How does a small helical protein grip a greasy patch that is ringed with charge? The site on this target, a restriction system protein Mrr-like N-terminal domain-containing protein from Betaproteobacteria, sets leucines and a valine among several arginines, a lysine and a glutamate. A binder has to cover the first group while living beside the second. All structures and effects described here are computed predictions, not measurements.

Target sequence: MPTIRLDEEVYAALKKLAEPFVDTPSSVIRRLLEEQGHLQKAVPVSPRKDESGPTPQAVYEEFLLKVLDEQFRGRGDKRSVTLAIVARMQKQRLLRAADLELVATGETRAENAIAWGRHALKERGLLKAHSPRGTWELTAEGRAAARKG

Starting binder, 94 residues: SLTPKDLDEIKLEVQILILNLKIVSKGKNEPSPKILRVALKELLDDRNRPKFLKEVRRRFRRYLKKNPGFSKEIVKIFLEEIDKAIEKAEKAAQ

The binder's first helix lays Leu12, Ile16, Leu19 and Ile23 across a surface that includes target Leu83, Val86, Leu95 and Leu100. The following loop meets target Arg79, and the second helix and the loop beyond it pass target Gln90, Lys91 and Arg93. Each candidate is made from the incumbent, the best design so far, and compared with it.

Under Lys26Asp+Asp45Trp, predicted binding to the target is severely impaired. Binder Lys26 forms a salt bridge with target Glu111, and binder Asp45 forms one with target Lys91. Neither replacement can make the same pairing, which may explain why the candidate has no reliable bound arrangement, though the blame cannot be divided.

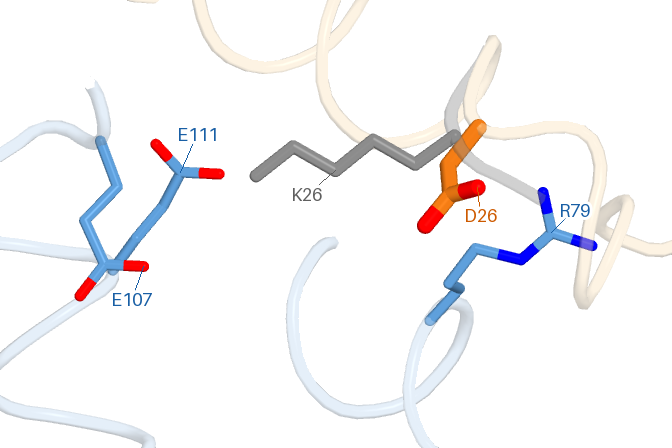
Lys26Asp overlaid on the earlier pose, with the old side chain gray, the new one orange, and target Arg79, Glu107 and Glu111 blue. Each close-up shows one of several predicted models, with close polar atoms joined by dashes; only those that persist from model to model count as bonds in the text.

Given Arg47Tyr, modelled binding rises. The loop arginine has no steady partner, whereas tyrosine hydrogen-bonds to target Gln90 and Arg93 and rests against the latter. A neutral ring with a hydroxyl plausibly suits an arginine neighbour better than another positive charge does. This candidate becomes the incumbent.

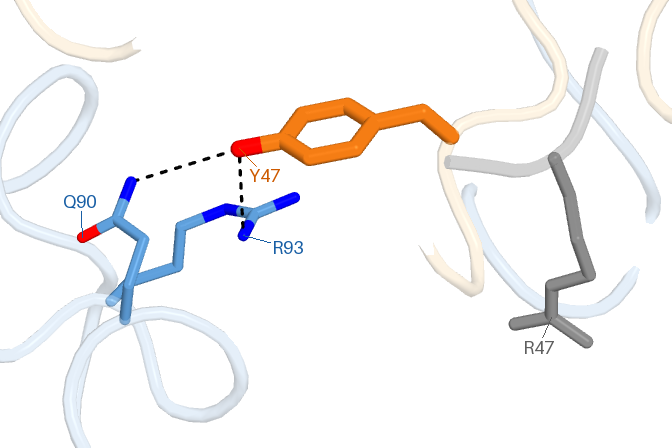
Arg47Tyr beside target Gln90 and Arg93, with the old binder overlaid on the new pose.

Carrying Lys26Glu+Arg49Phe, the binder forms an interaction predicted to be far weaker than the incumbent's. The salt bridge to target Glu111 gives way to two negative charges side by side, while binder position 49 has no lasting contact before or after. Repulsion is the likelier culprit, although the pair does not isolate it.

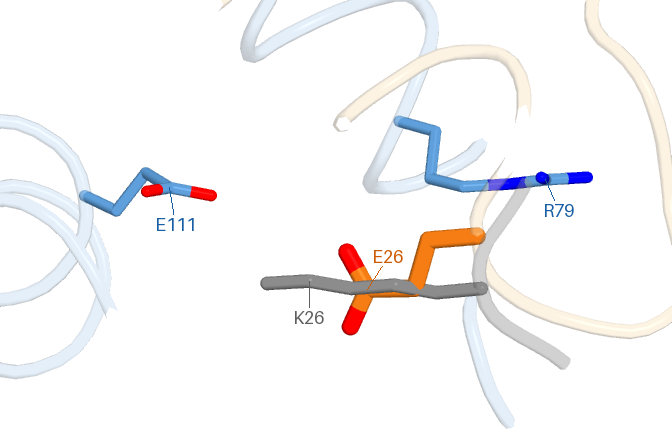
Lys26Glu with target Arg79 and Glu111.

The Glu30Pro+Leu36Ile variant is expected to bind better, and both edits carry forward. Proline just grazes target Arg79, where glutamate has no steady contact, and either residue at binder position 36 only brushes target Leu83. These contacts explain little; a stiffer loop or better packing within the binder might contribute.

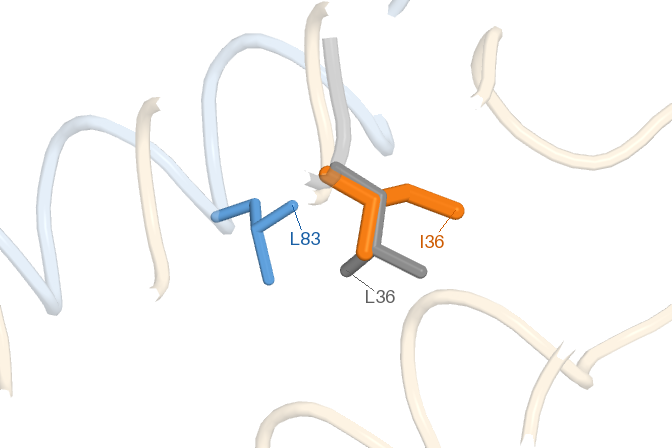
Leu36Ile next to target Leu83.

For Gln15Ile+Ile16Met, the computed binding verdict is strongly unfavorable. In the incumbent, both residues lean on target Leu100, and Ile16 also fits against target Gln90 and Leu95. The candidate cannot be placed on the target with confidence, suggesting that one or both new shapes disrupt this cluster.

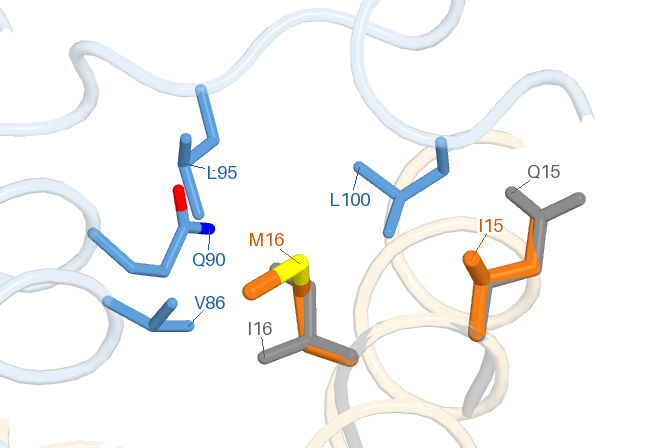
Gln15Ile+Ile16Met overlaid on the earlier pose, among target Val86, Gln90, Leu95 and Leu100.

Carrying Asn29Lys, the binder is predicted to hold on about as well as the incumbent, which stays in place. Both loop residues make a backbone hydrogen bond to target Arg79, a contact that presumably depends little on the side chain.

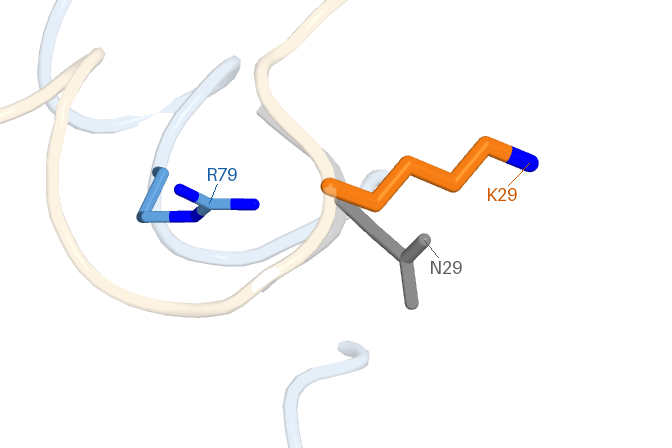
Asn29Lys near target Arg79.

Under Leu19Val, modelled binding is badly impaired. Binder Leu19 reaches from the first helix to target Val86 and Glu111, and with valine no dependable complex emerges. Valine is shorter and branches next to the backbone, so it may both underfill the space and sit less comfortably in a helix.

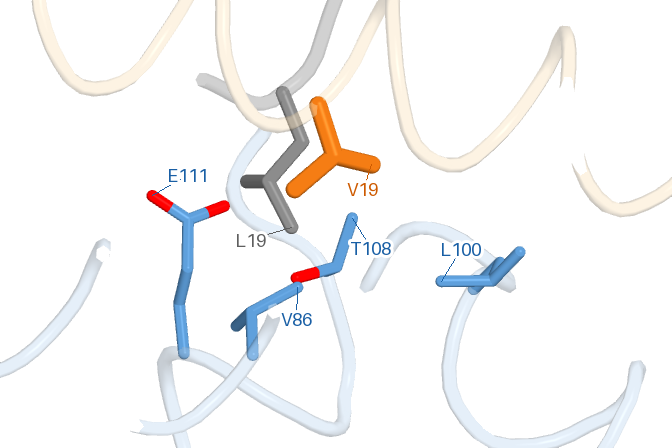
Leu19Val facing target Val86, Leu100, Thr108 and Glu111.

Given Glu13Leu+Ile16Tyr, predicted binding drops sharply. Binder position 13 loses its faint touch on target Gln90, while tyrosine keeps isoleucine's partners and adds a hydrogen bond to the backbone of target Leu95. Other contacts appear, but binder Leu12 leaves target Leu100 and binder Val24 loses its backbone bond to target Arg79. The bulky ring may shift the helix, though either edit could be responsible.

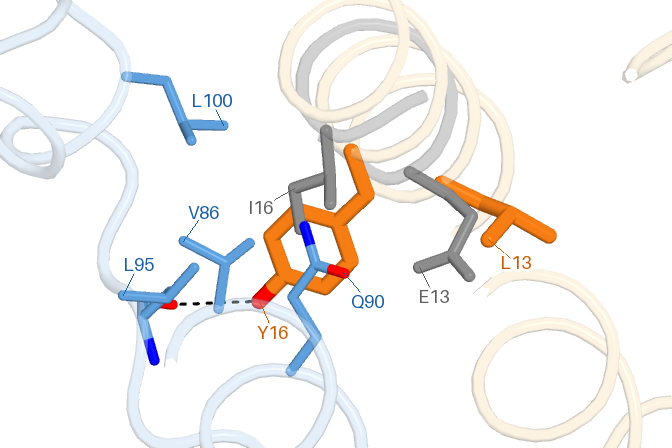
Glu13Leu+Ile16Tyr with target Val86, Gln90, Leu95 and Leu100.

With Glu42Lys, the computed interaction is much weaker than the incumbent's. On the second helix, glutamate lies against target Ala87, Arg88 and Lys91, but lysine keeps only the alanine. Both lost partners are positive, which points to charge repulsion.

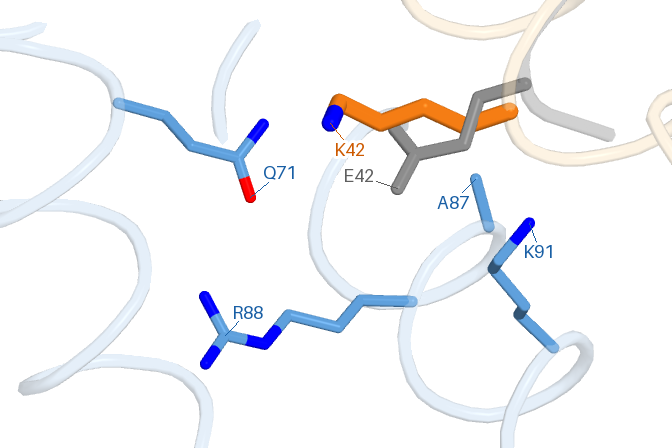
Glu42Lys among target Gln71, Ala87, Arg88 and Lys91.

The Leu43Thr variant is predicted to bind better and takes over as incumbent. Leucine presses on target Gln90 from the second helix, whereas threonine only skims that residue and target Ala87. Less contact can evidently help, perhaps because a smaller, more polar neighbour leaves the glutamine room to hydrogen-bond.

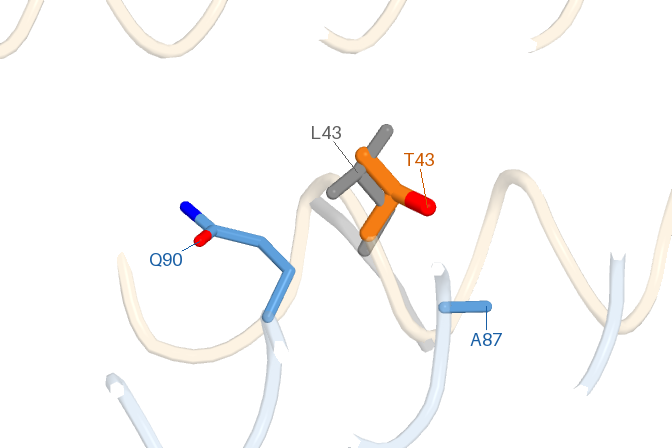
Leu43Thr beside target Ala87 and Gln90, with the old binder overlaid on the new pose.

For Asp46Gly, the modelled binding verdict is favorable, and the edit is kept. Aspartate lightly touches target Lys91 and Arg93, glycine brushes only Arg93, and binder Asp45 loses its salt bridge to Lys91. The contacts do not account for the gain, though glycine may let the loop bend more easily.

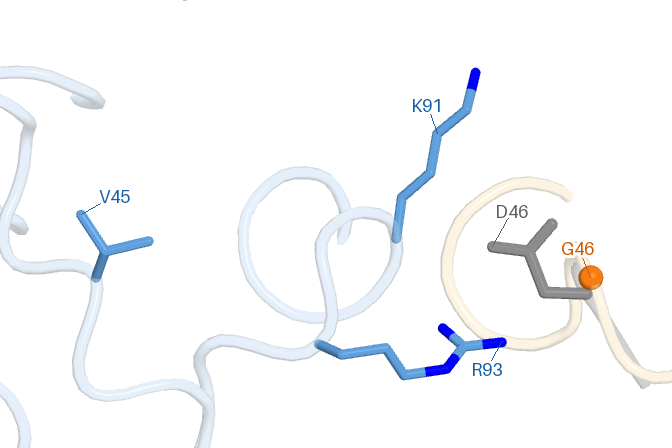
Asp46Gly with target Val45, Lys91 and Arg93.

Carrying Glu13Lys, the design is expected to be a far weaker binder than the incumbent. Either side chain hydrogen-bonds to target Gln90, but binder Glu42 now loses a salt bridge to target Arg88, and binder Asp45 a backbone bond to target Arg93. Reversing the charge near this basic stretch may unsettle the surrounding interface.

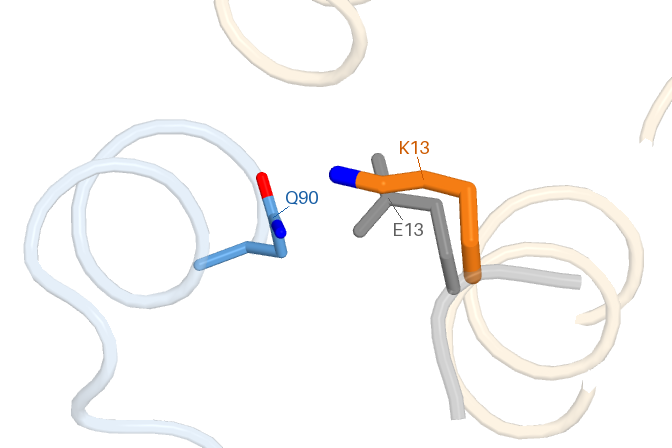
Glu13Lys next to target Gln90.

Under Lys26Tyr+Asp45Met, predicted binding is preserved, and the incumbent stands. Tyrosine keeps the backbone bond to target Arg79 but gives up the salt bridge to target Glu111, while methionine retains aspartate's contacts with target Lys91 and Arg93. The bridge thus looks dispensable here, so the trouble with acids at binder position 26 may be their negative charge.

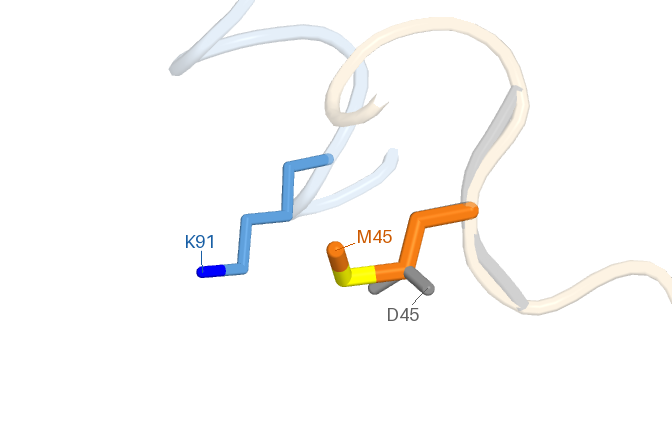
Asp45Met beside target Lys91.

Given Leu19Pro, computed binding falls steeply. Leucine's fit against target Val86 and Glu111 is replaced by no trustworthy arrangement at all. Proline lacks the backbone hydrogen that a helix needs, so it probably distorts the first helix.

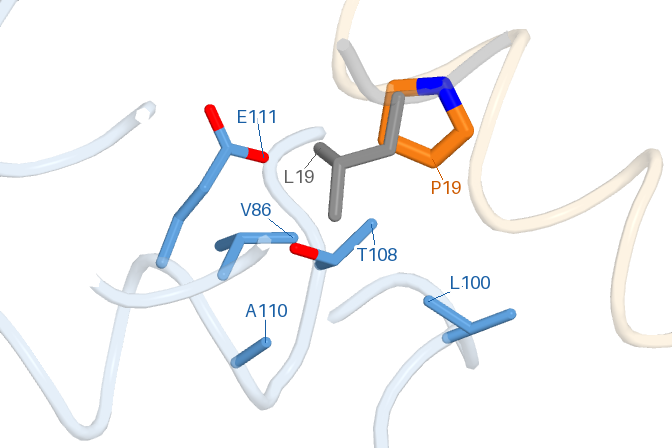
Leu19Pro overlaid on the earlier pose, with target Val86, Leu100, Thr108, Ala110 and Glu111.

With Leu19Phe, the binder forms a weaker predicted interaction than the incumbent. The ring keeps leucine's partners and adds target Thr82, Leu100 and Thr108. However, binder Leu12 and Gln15 lose target Leu100, and binder Ile23 loses target Thr82, so the larger residue seems to displace its own neighbours.

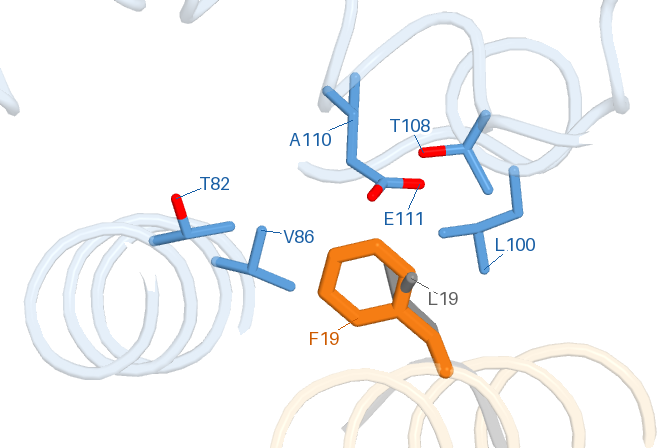
Leu19Phe among target Thr82, Val86, Leu100, Thr108, Ala110 and Glu111.

The Glu13Ser+Gly27Glu variant is modelled as binding about equally well and is not adopted. Serine trades the hydrogen bond to target Gln90 for a glancing contact. Binder position 27 still only grazes target Arg79, and binder Lys26 loses its backbone bond to that arginine. Neither bond appears essential in this setting.

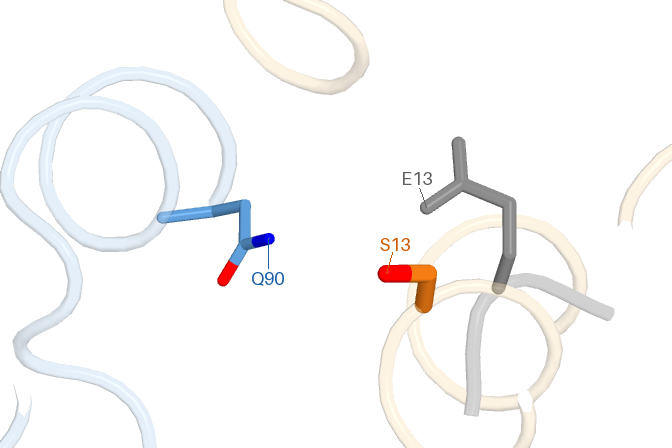
Glu13Ser near target Gln90.

For Glu9Gln, the predicted binding verdict is neutral, leaving the incumbent unchanged. This first-helix glutamate forms a salt bridge with target Arg48, whereas glutamine merely brushes target Gln90. The arginine lies in a loop, whose mobility may make the bridge worth little.

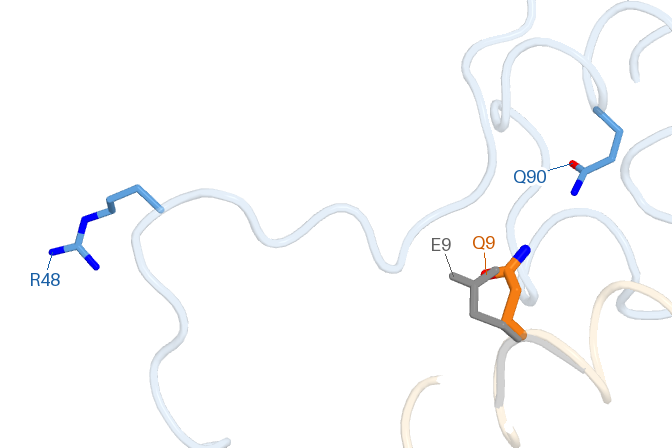
Glu9Gln with target Arg48 and Gln90.

Carrying Glu9Asp+Leu19Ser, the design is expected to be a weaker binder than the incumbent. Aspartate loses target Arg48, serine leaves target Val86 and scarcely reaches Thr108 and Glu111, and binder Ile23 slips off target Thr82 and Leu83. Since Glu9Gln is tolerated, lost leucine packing is the likelier cause. Yet the decline is milder than with valine, so size alone cannot explain this position.

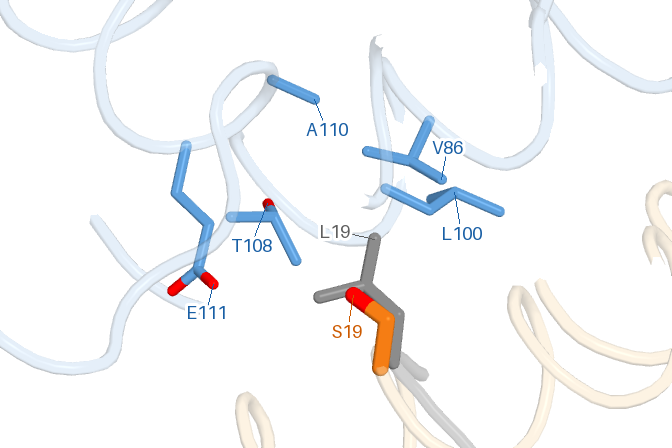
Leu19Ser facing target Val86, Leu100, Thr108, Ala110 and Glu111.

The best design overall carries Glu30Pro+Leu36Ile+Leu43Thr+Asp46Gly+Arg47Tyr. Its interface is modelled with confidence, and its predicted binding is far better than the starting binder's.

Final sequence: SLTPKDLDEIKLEVQILILNLKIVSKGKNPPSPKIIRVALKETLDGYNRPKFLKEVRRRFRRYLKKNPGFSKEIVKIFLEEIDKAIEKAEKAAQ

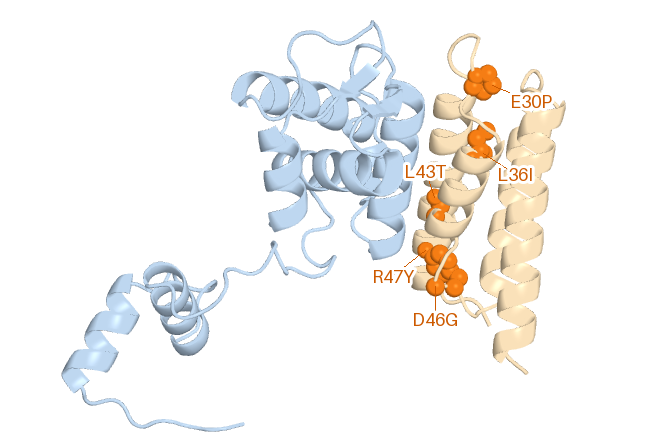
The final complex, with the target pale blue, the binder pale orange, and side chains that differ from the start as orange spheres.

The predictions favor a binder whose first helix covers the target's hydrophobic patch with well-fitted aliphatic side chains. Leucine at binder position 19 outranks every alternative tried, whether smaller, larger or helix-breaking. Binder Ile16 also looks worth keeping, although it is only ever changed alongside another residue. Near target Gln90 and Arg93, the preference is for threonine at binder position 43, glycine at 46 and a hydrogen-bonding tyrosine at 47. Elsewhere on the binder, Pro30 and Ile36 are favored as a pair.

Around the rim, avoiding like charges seems to matter more than keeping every salt bridge. The predictions favor glutamate at binder position 42, facing target Arg88 and Lys91, and tolerate the neutral replacements Gln9 and, together, Tyr26 and Met45. They disfavor lysine at binder positions 13 and 42 and, on the evidence of paired edits, an acid at position 26 beside target Glu111.